The binder covered a face of its target made mainly of β-strands and their adjoining loops, where aromatic side chains lay among polar and charged ones. The target was a carboxypeptidase regulatory-like domain-containing protein from Herbiconiux, possibly represented here by a single domain.

Target sequence: MEINETTELPSRRTALKIGAWSVPVVALAVATPTAAASNETSTNIVYQSYAGWTGGNFVLEAYIRTRADNTPVAGVQVTWTVVETGQVFSATTSSSGFARVDAPPSTVVGTPGFVDIASLDATHRLQVQGERPPV

Starting design, an 86-residue minibinder with three helices: SEEEEEEEEEEKKLLTEVVELVSERLFEVQENKKKKGKKVLSNKQLHQLIHKVAYQIFDEVKGLPKKDQKKEIERLIEPVAKVLAQ

Predicted structure:
């Protein structure tokens, strides 16, 4: 029921629903200090990333691009390592440089939780957004 | 059943495509706003918007023939992109 609130996209109702929605704190992968500080000479970057509980799963996302011209990097492996446990997830980027994993919602992370993202020479440490939903 | 598992995999694939398309378009809008010196959503707000919009669009298009889904996704993104660009 509440999911349909954004289906009226042409009339700004999605933007209104966004404006009414409280948003937890998260760091943007491309703008985060870890990505910028981890390797300024790397050929590839984590342009954007996300880790958090969304839609009933522990969702891991990353966009891999070249540093020089911000071009998507397709067909490469991305790994997310949960810093606190060492658990590893992986996926391969699409033609848009996008990789996504739906990890179990029971995935254990710290408080605050962190994942280390790696793909080719790109690296980034990302803080996990939100909290694990109750069982 | 194998049919239920296949349907779930196709739905995951579709959801992933919707997230990808919404993200690419909204990242572009935010980058353009930054270039113009306009106020932008925080990273947290941006990714939450992306996912909320993606789930709504996914629900709208999952009943369409696969050949029609991408164009409809892109059409549904544009009003959101227009509002975000303001």
């Amino acid at each position: 029921m509440e999911i349909n609130e954004t289906t009226e996209l042409p009339s700004r109702r999605t933007a209104l629903k966004i404006g009414a929605w409280s948003v937890p704190v998260v760091a943007l992968a491309v703008a985060t200090p870890t990505a910028a500080a981890s390797n300024e000479t790397s050929t590839n970057i984590v342009y954007q990333s996300y880790a958090g509980w969304t839609g009933g799963n522990f969702v891991l996302e990353a966009y891999i691009r070249t540093r020089a011209d911000n071009t998507p990097v397709a067909g490469v492996q991305v790994t997310w390592t949960v810093v606190e446990t060492g658990q590893v997830f992986s996926a391969t980027t699409s033609s848009s440089g996008f990789a996504r994993v739906d990890a179990p919602p029971s995935t254990v992370v710290g408080t605050p939780g962190f994942v280390d993202i790696a793909s080719l020479d790109a690296t980034h440490r990302l803080q996990v957004q939100g909290e694990r939903p109750p069982v | 059943s194998e049919e239920e598992e296949e349907e779930e995999e196709e739905e995951k694939k579709l959801l992933t495509e919707v997230v990808e398309l919404v993200s690419e378009r909204l990242f572009e809008v935010q980058e353009n706003k930054k270039k113009k010196g306009k106020k932008v959503l925080s990273n947290k707000q941006l990714h939450q918007l992306i996912h909320k919009v993606a789930y709504q669009i996914f629900d709208e298009v999952k009943g369409l023939p696969k050949k029609d889904q991408k164009k409809e996704i892109e059409r549904l993104i544009e009003p959101v992109a227009k509002v975000l660009a303001q």

All structures and outcomes here were computed rather than measured, with each predicted complex scored at its interface. Mutations were made in the binder, and each variant was built on and compared with the running best, initially the starting design.

## Variant 1: Glu31 and Asp59

Glu31Gln with Asp59Arg was far inferior by the score. Glu31, in helix 1, had hydrogen-bonded to the target's Tyr47, while Asp59, in helix 2, had no steady contact. The variant could not be placed reliably on the target. Neutral glutamine may accept a tyrosine's hydrogen bond less well, but the charge reversal at position 59 could also have been responsible.

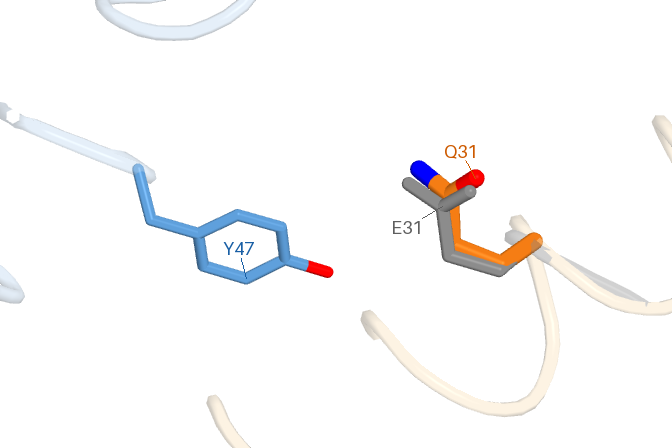
Glu31Gln beside target Tyr47, overlaid on the earlier pose, with the old side chain gray, the new one orange and target residues blue. In every panel, a dashed line is a polar contact in that particular model; the text counts only contacts that most of the models share.

## Variant 2: Asn43

Asn43Gln was predicted to be harmful. This helix 2 position, previously without a steady partner, now packed against target Gln48 and made a backbone hydrogen bond with it. However, the binder shifted, and its His47 traded a hydrogen bond to target Gln48 for one to Glu61. The rearrangement apparently cost more than the new contacts returned.

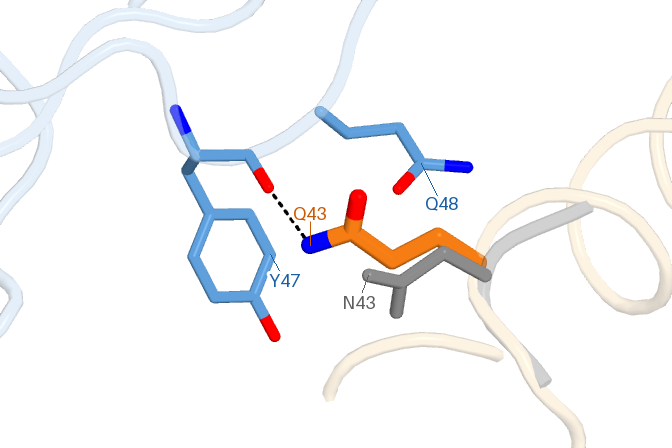
Asn43Gln near target Tyr47 and Gln48, with the old binder overlaid on the new pose.

## Variant 3: Thr16 and Glu24

Thr16Asp with Glu24Leu gave a design expected to be a stronger binder. In a shifted pose, position 16 exchanged packing on target Phe98 for a salt bridge with Arg100, despite the like charge of nearby Asp102. Position 24, also in helix 1, moved from target Ser96 to Tyr63, whose ring suits a nonpolar neighbor. Either mutation could have helped, and both entered the running best.

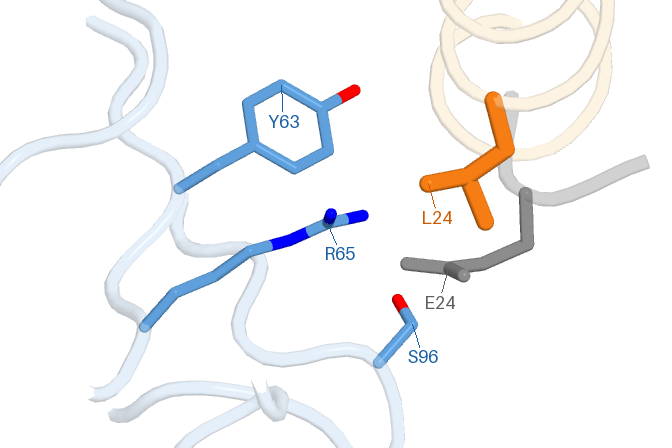
Glu24Leu with target Tyr63, Arg65 and Ser96.

## Variant 4: Arg75

Arg75Thr left the score essentially unchanged. The pose moved, but neither side chain at this helix 3 position touched the target consistently. The mutation was not kept.

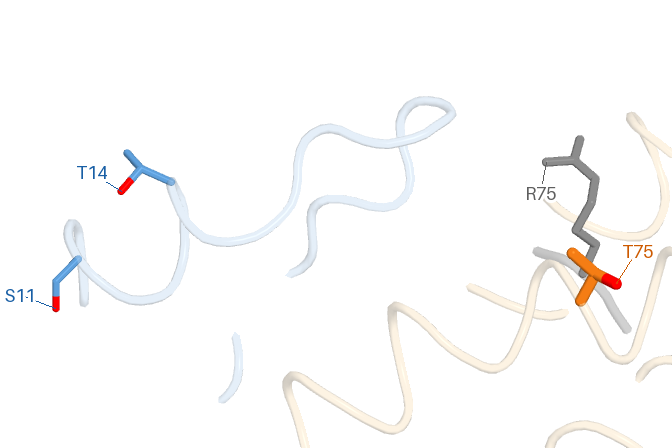
Arg75Thr with target Ser11 and Thr14.

## Variant 5: Phe27

Phe27Tyr was predicted to be very harmful. From helix 1, the phenylalanine had nestled against target Tyr47, Gln48 and Tyr63; with tyrosine, no dependable pose emerged. Tyrosine adds only a hydroxyl, so the site may have lacked room or a hydrogen-bonding partner for it.

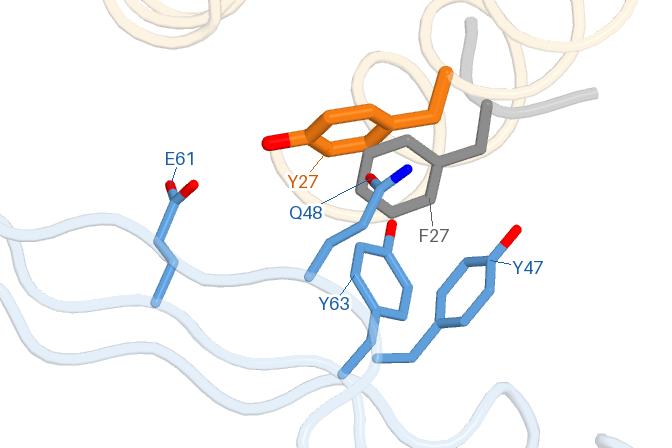
Phe27Tyr among target Tyr47, Gln48, Glu61 and Tyr63.

## Variant 6: His47

With His47Asn, the design was expected to be a much weaker binder. The histidine, in helix 2, had hydrogen-bonded to target Gln48 and rested on Tyr50, whereas the variant's placement was uncertain. Asparagine can still form hydrogen bonds, which suggested that the ring's size or shape mattered.

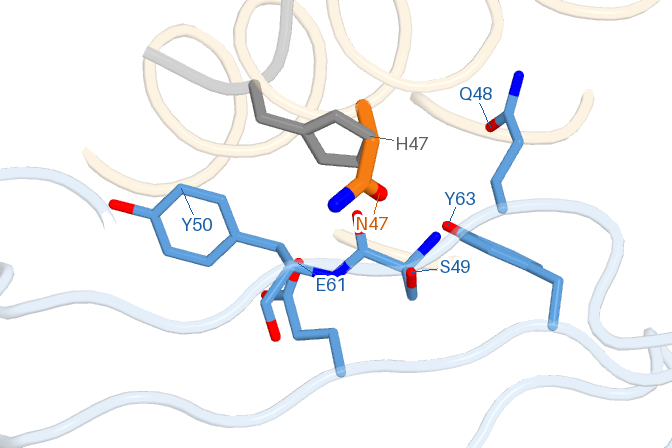
His47Asn with target Gln48, Ser49, Tyr50, Glu61 and Tyr63.

## Variant 7: His47

His47Phe was superior by the score. Phenylalanine gave up the hydrogen bond but packed across target Gln48, Ser49 and Tyr50, and the shifted binder gained a hydrogen bond from its Asn43 to target Gln129. Together with the asparagine result, this implied that the site favored a flat packing surface over polarity. This variant became the running best.

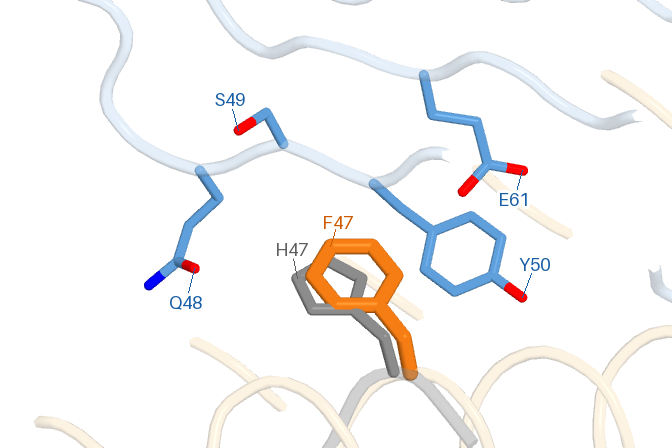
His47Phe with target Gln48, Ser49, Tyr50 and Glu61.

## Variant 8: Asp16, Val19, Leu24 and Lys44

The combination of Asp16Val, Val19Ile, Leu24Val and Lys44Arg was predicted to be harmless but no help. Val16 lost the salt bridge to target Arg100, and Val24 only grazed Ser96 where leucine had packed on Tyr63. Ile19 kept target Phe98 but lost Arg100, and Arg44 stayed against Gln129.

As the pose shifted, the binder's Phe47 reached target Tyr63, perhaps offsetting these losses. Neither the salt bridge nor Leu24 seemed indispensable, but the running best stood.

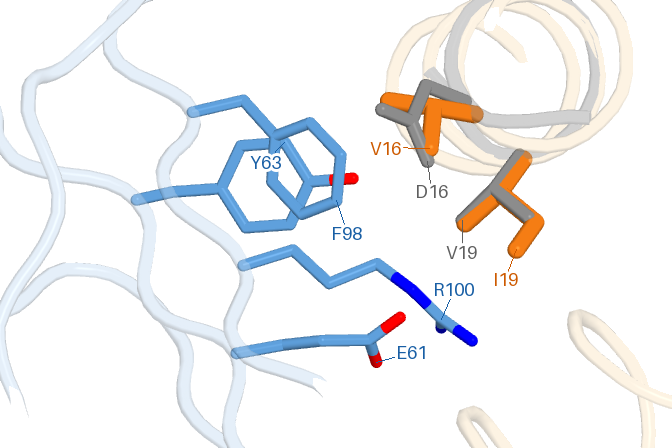
Val19Ile and Asp16Val near target Phe98 and Arg100, with the old binder overlaid on the new pose.

## Variant 9: Leu15, Asp16, Val19 and Asn43

Leu15Thr, Asp16Gln, Val19Tyr and Asn43Ala together were far inferior by the score. Leu15 had only brushed target Arg100, but Asp16 had paired with it, Val19 had packed on it and Phe98, and Asn43 had hydrogen-bonded to Gln129 and the Ser49 backbone. No convincing complex was predicted. Crowding by tyrosine and the loss of polar contacts were both plausible causes.

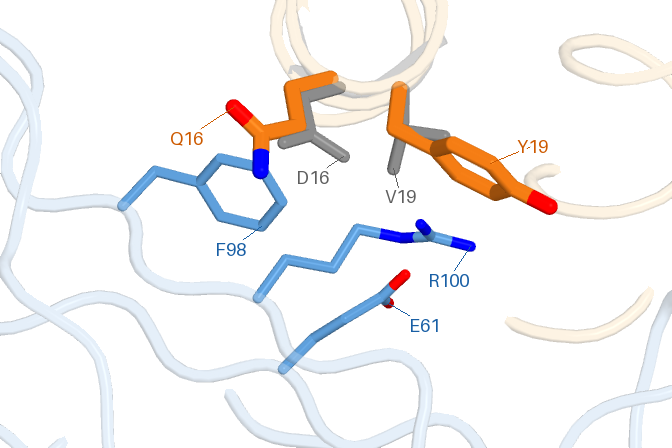
Val19Tyr and Asp16Gln near target Glu61, Phe98 and Arg100, overlaid on the earlier pose.

## Variant 10: Glu2, Asn43, Lys44 and Gln56

Glu2Leu, Asn43Gln, Lys44Val and Gln56Lys were jointly predicted to be helpful. Gln43 kept the hydrogen bond to the target's Ser49 backbone, lost the one to Gln129 and packed on Gln48. Val44 took over lysine's packing on Gln129, while positions 2 and 56 had no steady contacts before or after. In the adjusted pose, the binder's Phe47 extended its packing to target Glu61 and Tyr63.

All four mutations were carried forward, with none individually credited. Asn43Gln had been unfavorable alone, so either its effect depended on context, perhaps on Phe47, or the other mutations outweighed it.

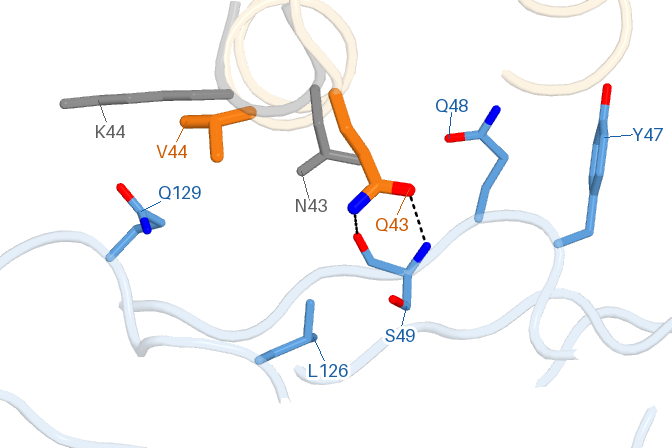
Asn43Gln and Lys44Val near target Gln48, Ser49 and Gln129, with the old binder overlaid on the new pose.

## Variant 11: Leu15, Val19, Glu20 and Leu21

A much weaker binder was expected from Leu15Ile, Val19Ile, Glu20Met and Leu21Ile, all in helix 1. The prediction settled on no trustworthy pose. Glu20 had hydrogen-bonded to target Ser94 and Ser96 and packed on Phe98, and methionine cannot replace a carboxylate's bonds to serine. That made it the main suspect, since Ile19 had been tolerated earlier, Leu15 made only glancing contact and Leu21 had no steady partner.

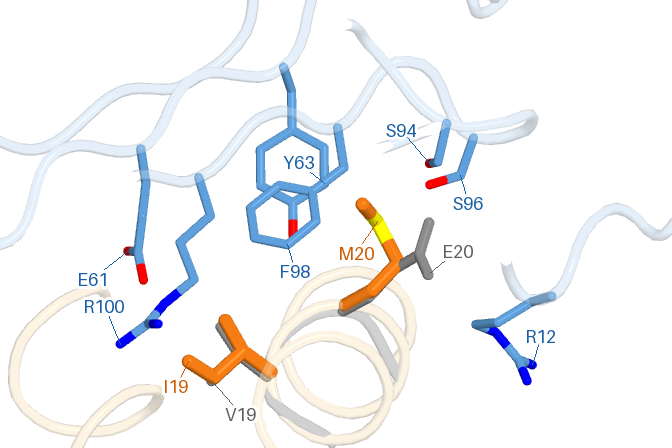
Glu20Met and Val19Ile near target Ser94, Ser96, Phe98 and Arg100, overlaid on the earlier pose.

## Variant 12: Asp59 and Lys71

Asp59Pro with Lys71Ala was predicted to be severely harmful. Neither original residue had a steady target contact, so the contacts did not explain the lack of a reliable pose. Proline may have disrupted helix 2. Asp59 had also been replaced in the unfavorable first variant, so it might support the fold, though it was never mutated alone.

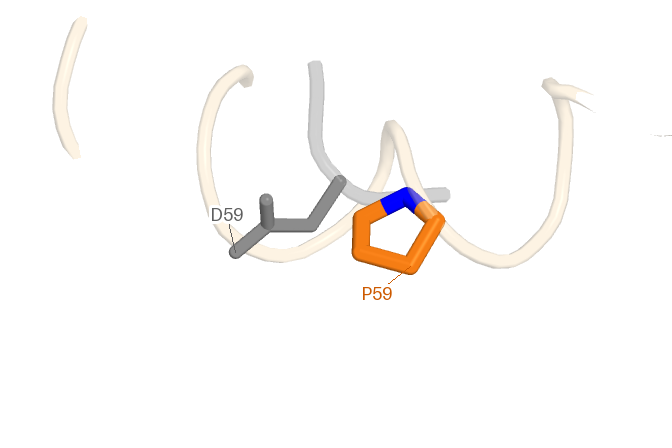
Asp59Pro overlaid on the earlier pose, with no target residue close enough to draw.

## Variant 13: Leu15

Leu15Ile scored about level with the running best and was not kept. Leucine had brushed target Arg100 and Asp102; isoleucine, in a shifted pose, brushed only Arg100. Its neutrality made it an unlikely sole cause of the drop in variant 11.

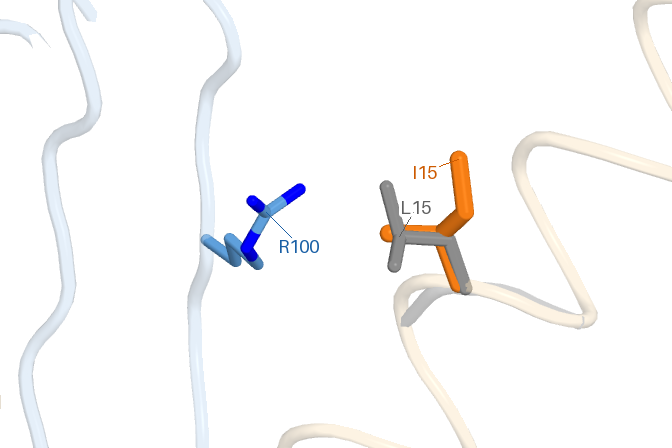
Leu15Ile near target Arg100, with the old binder overlaid on the new pose.

## Variant 14: Glu20 and Phe47

By the score, Glu20Lys with Phe47Trp was greatly inferior, and the complex could not be modelled with confidence. Lysine put a positive charge where glutamate had accepted hydrogen bonds from target Ser94 and Ser96. Tryptophan enlarged a ring already fitted against target Gln48, Ser49, Tyr50, Glu61 and Tyr63. Either change might have been enough.

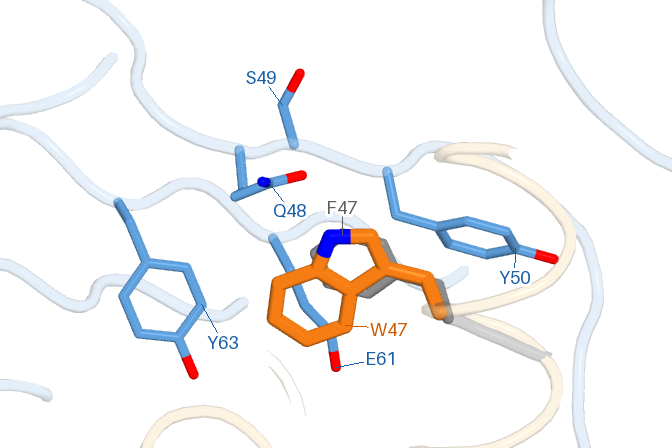
Phe47Trp among target Gln48, Ser49, Tyr50, Glu61 and Tyr63, overlaid on the earlier pose.

## Variant 15: Leu15 and Leu49

Leu15Ile with Leu49His was predicted to be harmless, without any gain. Ile15 again just skimmed target Arg100, and position 49, in helix 2, had no steady partner with either side chain. Neither mutation was retained.

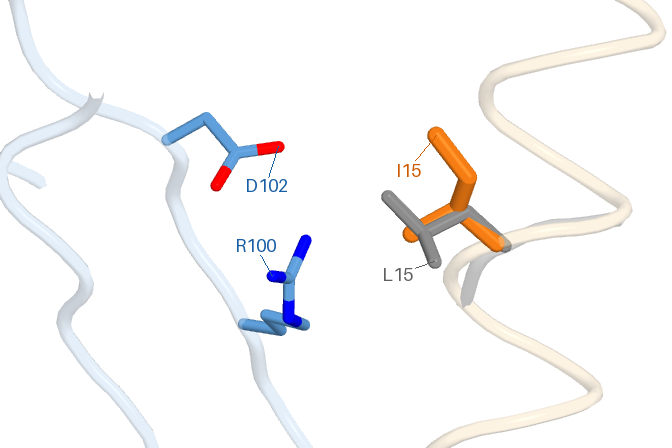
Leu15Ile with target Arg100 and Asp102.

## Variant 16: Glu11 and Leu15

Glu11Asn with Leu15Ile was expected to bind about as well as the running best, which stayed in place. Although the pose moved, position 11 remained off the interface and Ile15 at its fringe, by target Arg100.

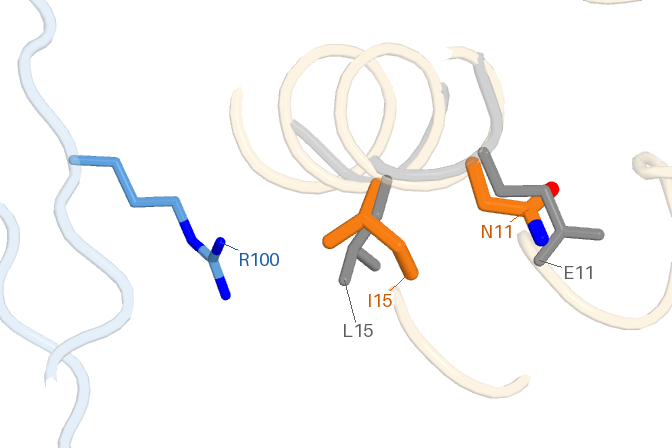
Leu15Ile and Glu11Asn near target Arg100, with the old binder overlaid on the new pose.

## Variant 17: Glu8 and Glu60

Glu8Ala with Glu60Ile made no real difference to the score and was not adopted. Neither position engaged the target steadily before or after. The binder's Val19 lost its packing on target Phe98, with no evident net cost.

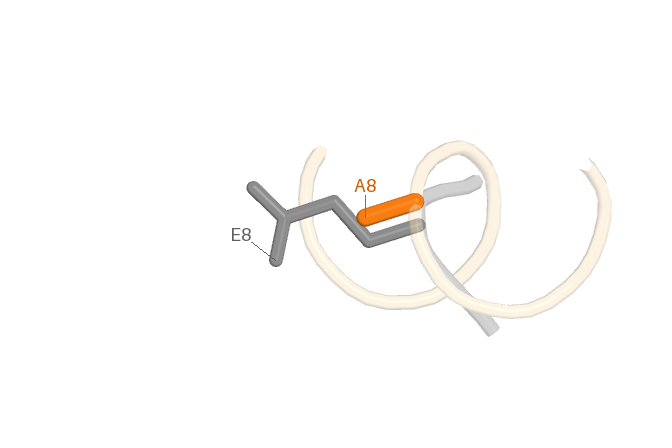
Glu8Ala, with no target residue close enough to draw.

## The final design and the target's preferences

The best design overall was variant 10, carrying Glu2Leu, Thr16Asp, Glu24Leu, Asn43Gln, Lys44Val, His47Phe and Gln56Lys. It was far superior to the starting design by the score, and its interface was predicted with confidence.

Final sequence: SLEEEEEEEEEKKLLDEVVELVSLRLFEVQENKKKKGKKVLSQVQLFQLIHKVAYKIFDEVKGLPKKDQKKEIERLIEPVAKVLAQ

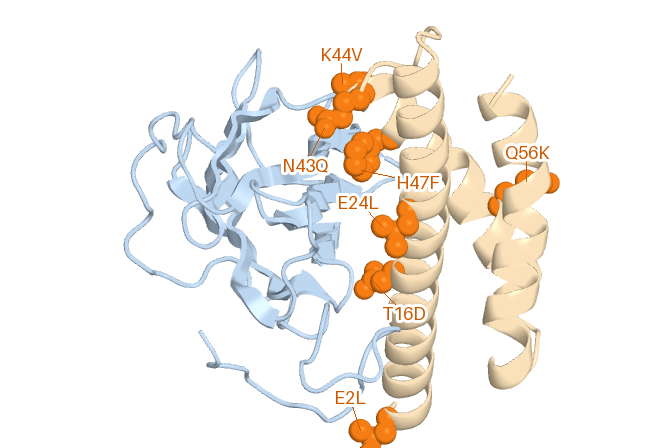
The final complex, with the target pale blue, the binder pale orange and the side chains that differ from the start as orange spheres.

The predictions favored phenylalanine at binder positions 27 and 47, together covering the target's Tyr47 to Tyr50, Glu61 and Tyr63. Single mutations gave these choices the clearest support. With less direct evidence, they favored keeping Glu20 as a hydrogen-bond acceptor for target Ser94 and Ser96, and Glu31 for target Tyr47.

Around this core, Asp16 paired with target Arg100, and aliphatic side chains suited positions 19 and 24, by target Phe98 and Tyr63, though all three tolerated some change. Gln43 and Val44 fitted against target Gln48, Ser49 and Gln129 as part of a favorable combination. The binder's Ser23 (on target Tyr63), His51 (on Tyr50, Thr54 and Glu61) and Tyr55 (on Thr54 and Gly55) completed the interface but were never varied.

The predictions argued against tyrosine at binder position 27 and asparagine at 47. From combined mutations only, they also cautioned against tryptophan at 47, tyrosine at 19, and replacing Glu20, Glu31 or Asp59, particularly with a proline in the helix.